Fitting an antibody to a viral GroES

The surface this antibody covers is a patch of beta strands and neighboring loops on a viral co-chaperonin GroES, where hydrophobic side chains lie among charged ones. The binder is an Fv, a pair of heavy-chain and light-chain variable domains. Every structure and outcome here is computed, with no binding experiment behind it.

Target sequence: MKQFKPIGDRVLVQEFEVEQDKKTASGIIIPSTAAAEDIKMGKVVAVGPGLYTQNGVLIPMTVTVGDEVALPPYSQAQEVKVGDETYTLYRESELLGTFHETND

Starting design: VH: EVQLVESGGGVVQPGRSLRLSCAASEFTFSSYNMHWVRQAPGKGLEWVALITKDSAFVYYADSVKGRFTISRDNSKNTLYLQMNSLRAEDTAVYYCARDLNTKRVLWVYMDVWGQGTTVTVSS VL: EIVMTQSPAFMSATPGDKVNISCKASQDVRNEVNWYQQKPGEAAIFIIQEASKLRPGISPRFSGSGYGTDFTLTINNIESEDAAYYFCLQNRRFPWTFGGGTKVEIK

This is the structural model for those sequences.
Amino acid sequence: MKQFKPIGDRVLVQEFEVEQDKKTASGIIIPSTAAAEDIKMGKVVAVGPGLYTQNGVLIPMTVTVGDEVALPPYSQAQEVKVGDETYTLYRESELLGTFHETND
Amino acid sequence: EVQLVESGGGVVQPGRSLRLSCAASEFTFSSYNMHWVRQAPGKGLEWVALITKDSAFVYYADSVKGRFTISRDNSKNTLYLQMNSLRAEDTAVYYCARDLNTKRVLWVYMDVWGQGTTVTVSS
Amino acid sequence: EIVMTQSPAFMSATPGDKVNISCKASQDVRNEVNWYQQKPGEAAIFIIQEASKLRPGISPRFSGSGYGTDFTLTINNIESEDAAYYFCLQNRRFPWTFGGGTKVEIK
Repeated sequence: MKQFKPIGDRVLVQEFEVEQDKKTASGIIIPSTAAAEDIKMGKVVAVGPGLYTQNGVLIPMTVTVGDEVALPPYSQAQEVKVGDETYTLYRESELLGTFHETND
Repeated sequence: EVQLVESGGGVVQPGRSLRLSCAASEFTFSSYNMHWVRQAPGKGLEWVALITKDSAFVYYADSVKGRFTISRDNSKNTLYLQMNSLRAEDTAVYYCARDLNTKRVLWVYMDVWGQGTTVTVSS
Repeated sequence: EIVMTQSPAFMSATPGDKVNISCKASQDVRNEVNWYQQKPGEAAIFIIQEASKLRPGISPRFSGSGYGTDFTLTINNIESEDAAYYFCLQNRRFPWTFGGGTKVEIK
């Protein structure tokens, strides 16, 4: 099997489908109306090298492997099947943001 | 019972290369992601590399990226670590480990470990 | 990357003691901490999953607790065969990082 490596500013994401991946530490109750509008989320599996300027200077990626990201609810993102798993390929600019833990 | 046996360790000079092997038995090797983890003399453990069951994704610690290559041959039930441009700080016992997790990428439960093979990098 | 700080680095215990080993994360890791036991010259053994879940086949004298940043491995009624190196591993964020370990000796 060959490795998959994104090119340019592409980001390969494994989208979350399991409720346990979305749990919060505090047990915050999500209203039923918010559940109908749940933020689409995923984990970054692979990132491309970034884009080059006209002078050949690399503009590096902002996201890194392992980041949890918010995804657009309506996307033309390309699906990529690797083995028996399906991933979604985004441009970095299509990602809505990253989630970070805070120190207590 | 599930077994992992590392081999290929030895004493080498800085700048040289070494290839480690990890032979797997008594489980379906092709169904599991695999890791290399190392332990320098008198030090704690450091995760080194991960390869997925189908080799579609590989990941490296920053300390070895660009110098080490993880690979596997599922037809031979064998995991490999090619170590190039070796440095003194690469001196360690190297363990291979099976990952119990078969679904979530970048989620690790290293449940079975080998006994290790020793790599010494010295002049 | 997340730093895992274990304490103590070394301890000596008497058979029958209750031993506590601390592991602290530099940022919130939820319950995603695994514990391992490694006897000298041997492969590591996976003993506690996700902070508190005892692995099959591991003595119930072992237990784990914690959430967020502070985690504890507890060994009740410690026995001579428990002399080993104990370490935690965070599974929350790549790259995965180990604690520095705690060496436990039995008198």

Residues are numbered sequentially along each chain, not by an antibody scheme. Each step mutates the parent sequence, meaning the best design so far, and is judged against it.

Problem: Heavy-chain Leu106, in CDR-H3, rests against target Lys43 and Val65. Would mutating leucine 106 to arginine hurt predicted binding?

Solution: Yes, it's predicted to hurt badly, so the parent stays. The variant has no reliable bound structure to inspect, but a positive charge plausibly fits poorly between a lysine and a valine.

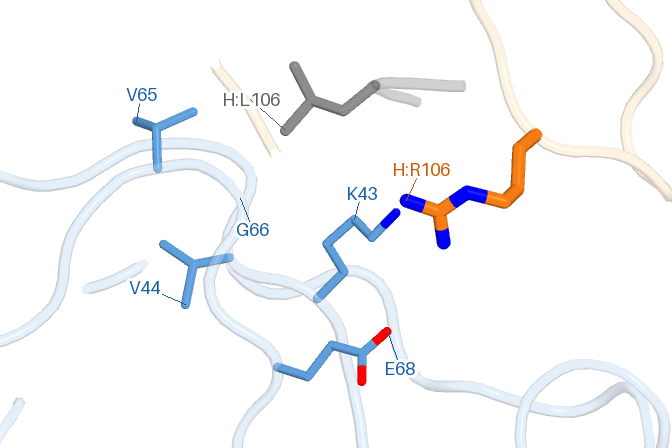
Heavy-chain leucine 106 to arginine, overlaid on the parent's pose near target Lys43 and Val65, with the old side chain gray, the new one orange and target residues blue. Here and below, any dashes link polar atoms that lie close in one sampled model; only those that persist from model to model count as bonds in the text.

Problem: Heavy-chain Tyr59, in CDR-H2, hydrogen-bonds to the backbone of target Val45 and leans on Val65. Is tyrosine 59 to arginine predicted to strengthen or weaken binding?

Solution: It is predicted to weaken it greatly, and is dropped. Again the binder finds no convincing placement. A flexible, charged side chain is probably a poor substitute for a ring among valines.

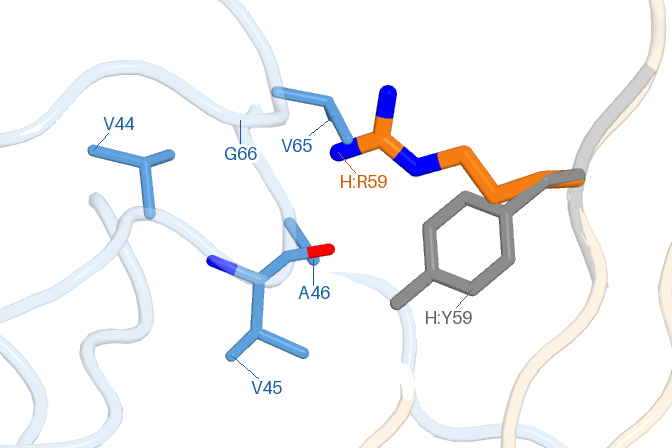
Heavy-chain tyrosine 59 to arginine, overlaid on the parent's pose near target Val45 and Val65.

Problem: Heavy-chain Asp54, in CDR-H2, only grazes target Met1, Val82 and Gly83. True or false: the aspartate 54 to tyrosine variant is predicted to bind less tightly than its parent.

Solution: False; it is predicted to bind more tightly and becomes the parent. The ring lies along the target loop from Val82 to Glu85 and hydrogen-bonds to Asp84, while heavy-chain Lys53 gains a salt bridge to target Glu85. Both the added contact and the removal of a negative charge beside an acidic loop may help.

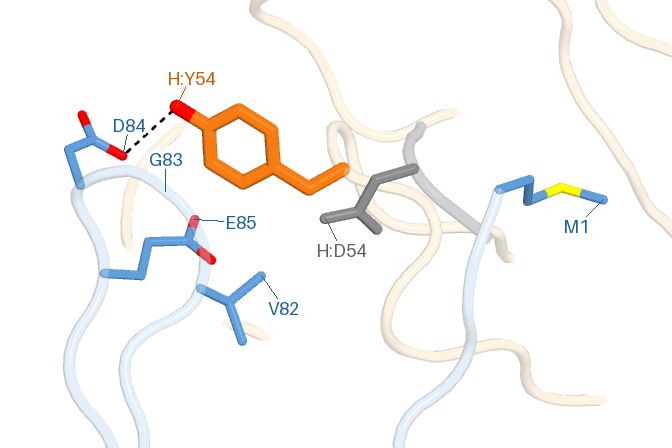
Heavy-chain aspartate 54 to tyrosine, with target Val82, Gly83, Asp84 and Glu85.

Problem: Heavy-chain Phe57 sits on target Phe4, Leu12, Val45, Ala46 and Tyr87, heavy-chain Arg104 brushes target Gln14 and Asp21, and light-chain Asp28 lies against target Glu101. Will phenylalanine 57 to leucine, arginine 104 to phenylalanine and aspartate 28 to asparagine together strengthen predicted engagement?

Solution: Yes, modelled binding is stronger, and all three carry forward. Heavy-chain Leu57 keeps target Leu12, Val45 and Tyr87, and heavy-chain Phe104 settles on target Gln14 and Phe16. Light-chain Asn28 hydrogen-bonds with target Thr102 and Asn103, and light-chain Arg30 now pairs with target Glu101. Relief of acid-to-acid repulsion may contribute, though no single mutation can take the credit.

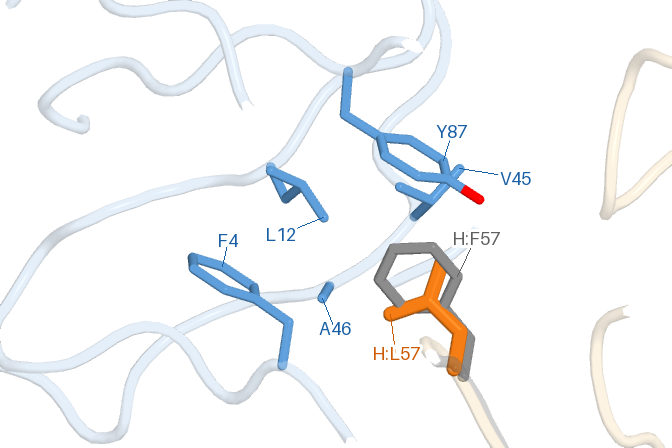
Heavy-chain phenylalanine 57 to leucine, with target Phe4, Leu12, Val45 and Tyr87.

Problem: Heavy-chain Tyr54 covers target Met1 and the Val82 loop. Heavy-chain Ala56 touches target Val82 and shares a backbone hydrogen bond with Phe4. Can you tell whether tyrosine 54 to aspartate plus alanine 56 to phenylalanine improves or worsens predicted binding?

Solution: Neither; it looks neutral, and the parent stays. Heavy-chain Phe56 reaches target Phe4, Leu12, Val80, Val82 and Tyr87, while heavy-chain Asp54 keeps only Val82. A gain and a loss may be cancelling.

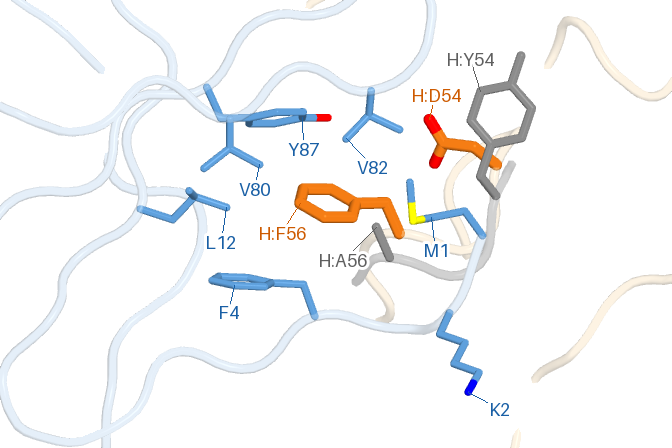
Heavy-chain alanine 56 to phenylalanine and tyrosine 54 to aspartate, with target Phe4, Leu12, Val80, Val82 and Tyr87.

Problem: Heavy-chain Val105, in CDR-H3, contacts target Val45 and makes a backbone hydrogen bond to Gln14. Light-chain Arg30, in CDR-L1, forms salt bridges with target Glu68 and Glu101. Would valine 105 to glutamate with arginine 30 to tyrosine hurt predicted binding?

Solution: Yes, it's predicted to hurt severely, and both are discarded. Heavy-chain Glu105 hardly reaches the target, and its neighbor Phe104 shifts off target Phe16. Light-chain Tyr30 hydrogen-bonds to target Glu101 but cannot form salt bridges. Either a charge on a hydrophobic spot or the lost ion pairs could be responsible.

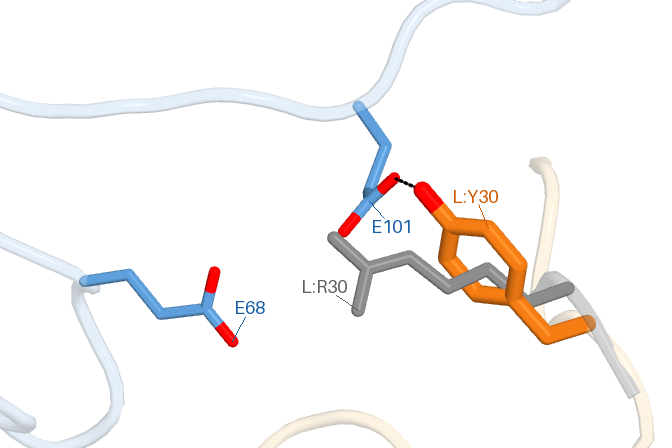
Light-chain arginine 30 to tyrosine, with target Glu68 and Glu101.

Problem: Light-chain Arg93, in CDR-L3, makes only light contact with target Asp67 in this parent. Is arginine 93 to lysine predicted to strengthen or weaken binding?

Solution: Neither; predicted binding stays about the same, as does the parent. The lysine finds no lasting partner, but it keeps the charge, and there was probably little contact to lose.

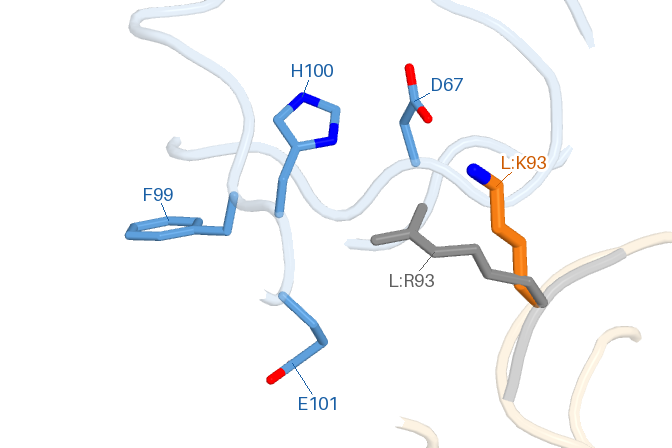
Light-chain arginine 93 to lysine, with target Asp67 and Glu101.

Problem: Heavy-chain Thr52 skims target Glu85, while heavy-chain Tyr59 lies on target Val45 and Val65, hydrogen-bonded to the former's backbone. True or false: threonine 52 to lysine plus tyrosine 59 to valine loosens predicted binding.

Solution: True, and by a large margin, so neither is kept. No trustworthy complex emerges. Valine may be too short to replace the ring, although the lysine could also be at fault.

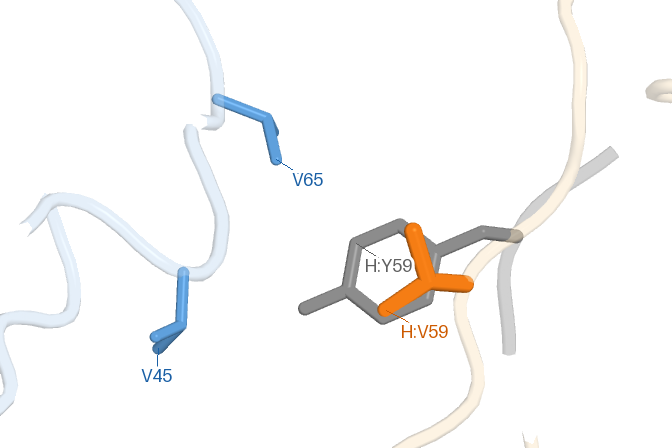
Heavy-chain tyrosine 59 to valine, with target Val45 and Val65.

Problem: Heavy-chain Tyr59 offers both a ring to target Val45 and Val65 and a hydroxyl to the Val45 backbone. Will tyrosine 59 to phenylalanine let the binder engage more strongly in the prediction?

Solution: No, about as strongly, and tyrosine stays. The hydrogen bond disappears while the ring still covers both valines, which suggests that the ring matters more than the hydroxyl.

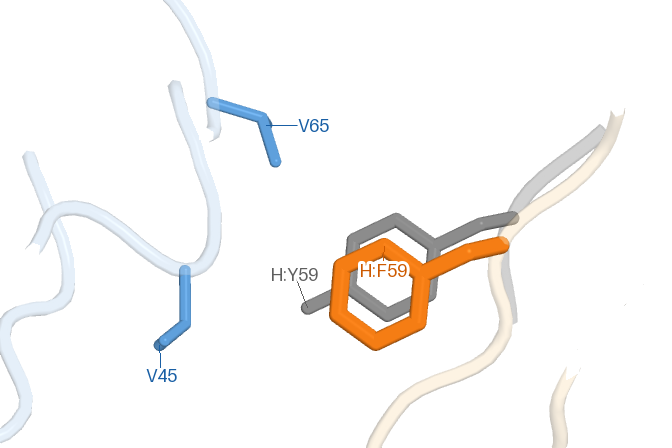
Heavy-chain tyrosine 59 to phenylalanine, with target Val45 and Val65.

Problem: Heavy-chain Leu57 touches target Leu12, Val45 and Tyr87, heavy-chain Leu106 touches target Lys43 and Val45, and light-chain Phe94 touches target Val65. Can you tell whether leucine 57 to phenylalanine, leucine 106 to glycine and phenylalanine 94 to leucine improve or worsen predicted binding?

Solution: They worsen it and are left behind. Heavy-chain Phe57 regains target Phe4 and Ala46, and light-chain Leu94 still meets target Val65. Heavy-chain Gly106, however, nearly loses contact, and its neighbor Val105 leaves target Val45. Thinner CDR-H3 packing is a likely cause, though it is not isolated.

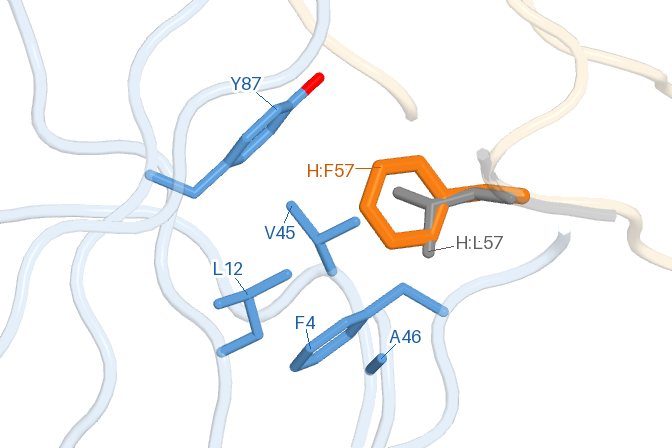
Heavy-chain leucine 57 to phenylalanine, with target Phe4, Leu12, Val45, Ala46 and Tyr87.

Problem: Heavy-chain Ala56 touches target Val82 and bonds to the Phe4 backbone, while heavy-chain Trp107 just brushes target Phe16 and Lys43. Would alanine 56 to phenylalanine with tryptophan 107 to glutamine hurt predicted binding?

Solution: No, it should help, actually, and this variant becomes the parent. Heavy-chain Phe56 keeps the backbone bond and fills the hydrophobic patch of target Phe4, Leu12, Val80, Val82 and Tyr87, this time with heavy-chain Tyr54 in place. Heavy-chain Gln107 makes no stable contact. The new ring is the likelier contributor, but neither mutation is tested alone.

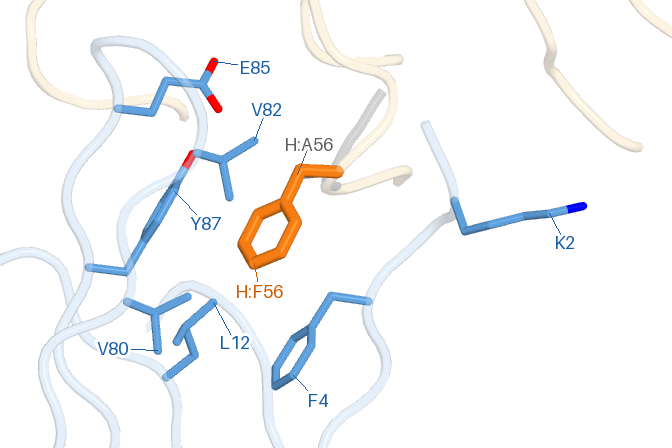
Heavy-chain alanine 56 to phenylalanine, with target Phe4, Leu12, Val80, Val82 and Tyr87.

Problem: Heavy-chain Tyr54 lines the target's Val82 loop, heavy-chain Leu57 meets target Leu12, Val45 and Tyr87, and light-chain Asn28 hydrogen-bonds with target Thr102 and Asn103. Are tyrosine 54 to lysine, leucine 57 to isoleucine and asparagine 28 to tyrosine together predicted to strengthen or weaken binding?

Solution: They are predicted to weaken it, so the parent holds. Heavy-chain Ile57 keeps the same partners, but heavy-chain Lys54 reaches only target Met1 and Val82, and light-chain Tyr28 loses the hydrogen bonds. These losses at the edges may explain the decline.

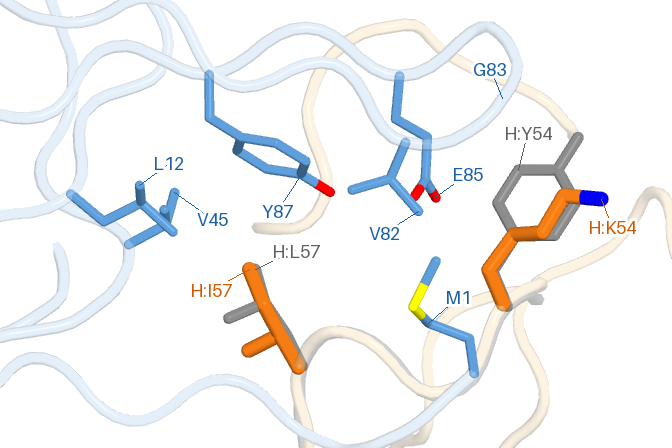
Heavy-chain tyrosine 54 to lysine and leucine 57 to isoleucine, with target Met1, Leu12, Val45, Val82 and Tyr87.

Problem: On the heavy chain, Tyr54 lines the target's Val82 loop, Phe56 fills the patch around target Phe4, and Val58 touches target Gln3. True or false: tyrosine 54 to aspartate, phenylalanine 56 to leucine and valine 58 to proline together loosen predicted binding.

Solution: True; predicted binding is far weaker, and none is retained. Heavy-chain Asp54 keeps only target Val82, and heavy-chain Leu56 falls short of target Leu12 and Val80. The proline still touches target Gln3 but may strain the CDR-H2 backbone. The blame cannot be divided.

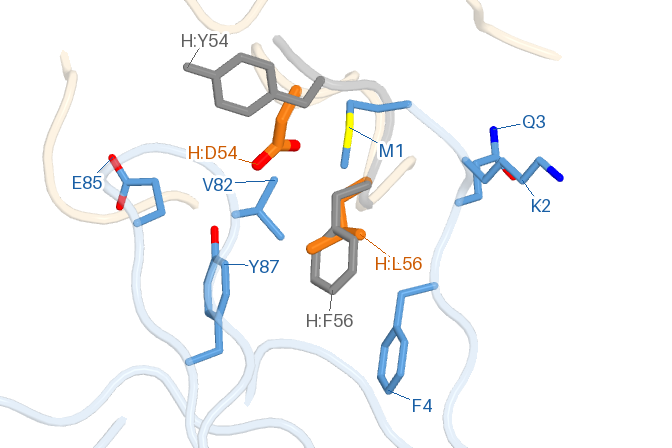
Heavy-chain phenylalanine 56 to leucine and tyrosine 54 to aspartate, with target Phe4, Val82, Glu85 and Tyr87.

Problem: Heavy-chain Leu57 and Tyr59 together cover target Leu12, Val45, Val65 and Tyr87. Will leucine 57 to aspartate with tyrosine 59 to serine strengthen predicted engagement?

Solution: No, it is predicted to be much weaker, and the pair is rejected. There is no dependable bound arrangement. Small polar side chains presumably leave this greasy surface uncovered, and burying an aspartate is costly.

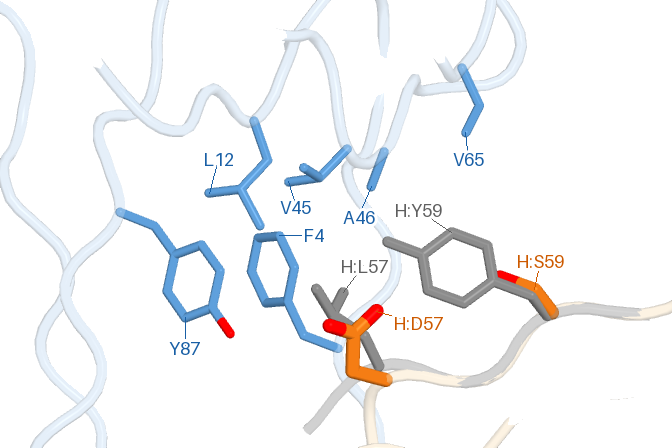
Heavy-chain leucine 57 to aspartate and tyrosine 59 to serine, overlaid on the parent's pose near target Leu12, Val45, Val65 and Tyr87.

Problem: Heavy-chain Tyr54 lies along the target's Val82 loop, and heavy-chain Leu106 spans target Lys43, Val45 and Val65. Can you tell whether tyrosine 54 to aspartate plus leucine 106 to arginine improves or worsens predicted binding?

Solution: It worsens it sharply, leaving the parent in place. Heavy-chain Arg106 contacts target Lys43, including through a backbone hydrogen bond, but abandons both valines. Heavy-chain Asp54 again keeps only target Val82. Each mutation undoes a residue that fares better in a single swap, so both probably cost something.

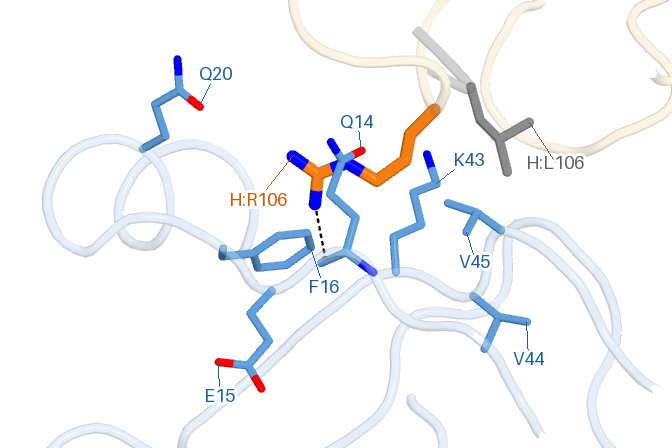
Heavy-chain leucine 106 to arginine, with target Gln14, Lys43 and Val45.

Problem: Heavy-chain Tyr54 packs along the Val82 loop and hydrogen-bonds to target Asp84, and heavy-chain Tyr59 bonds to the backbone of target Val45. Would tyrosine 54 to asparagine with tyrosine 59 to phenylalanine hurt predicted binding?

Solution: No, likely no real effect, and the parent is kept. Heavy-chain Phe59 still covers target Val45 and Val65, while heavy-chain Asn54 touches only target Val82. That such a loss is tolerated suggests the earlier gain at position 54 owes much to removing the negative charge.

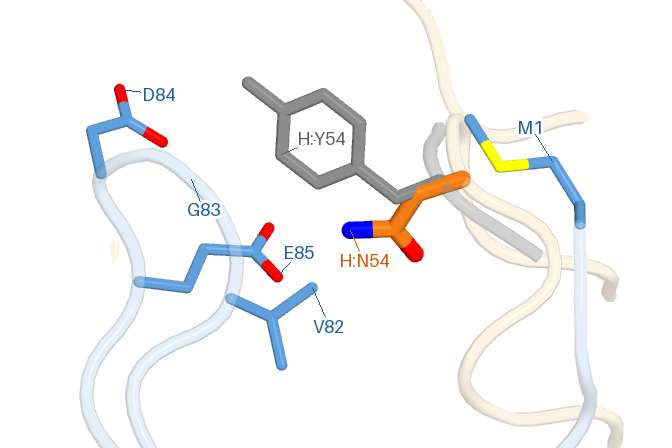
Heavy-chain tyrosine 54 to asparagine, with target Val82, Gly83, Asp84 and Glu85.

The best design overall carries heavy-chain Tyr54, Phe56, Leu57, Phe104 and Gln107, plus light-chain Asn28. It is predicted to bind far better than the start, with a confidently modelled interface.

Final design: VH: EVQLVESGGGVVQPGRSLRLSCAASEFTFSSYNMHWVRQAPGKGLEWVALITKYSFLVYYADSVKGRFTISRDNSKNTLYLQMNSLRAEDTAVYYCARDLNTKFVLQVYMDVWGQGTTVTVSS VL: EIVMTQSPAFMSATPGDKVNISCKASQNVRNEVNWYQQKPGEAAIFIIQEASKLRPGISPRFSGSGYGTDFTLTINNIESEDAAYYFCLQNRRFPWTFGGGTKVEIK

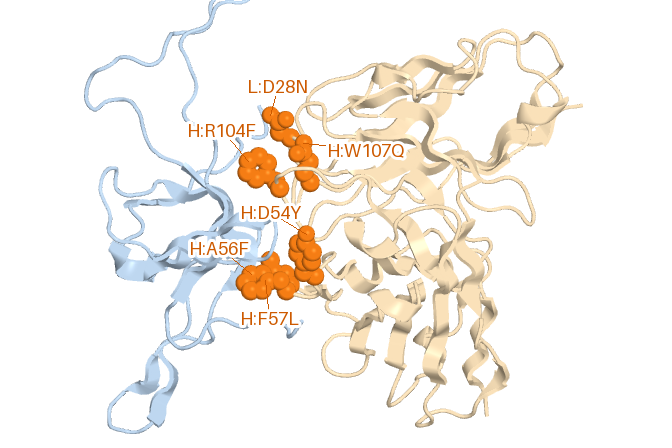
The whole final complex, with the target pale blue, the binder pale orange and the side chains that differ from the start as orange spheres.

What the predictions favor against this target is a hydrophobic center. On the heavy chain, that means phenylalanine at 56 and leucine at 57 over the patch around target Leu12 and Tyr87, and an aromatic ring at 59, hydroxyl optional, over target Val45 and Val65. Heavy-chain Val105 and Leu106 complete the cover, with Phe104 against target Phe16.

Around the acidic rim, the predictions favor an uncharged residue at heavy-chain 54, asparagine at light-chain 28, and light-chain Arg30 and Arg92 facing target Glu101 and Glu68, although Arg92 is never varied. They argue against aspartate beside the target's acids, arginine at heavy-chain 59 or 106 and, on the evidence of combined mutations, shrinking or charging the side chains that cover the hydrophobic center.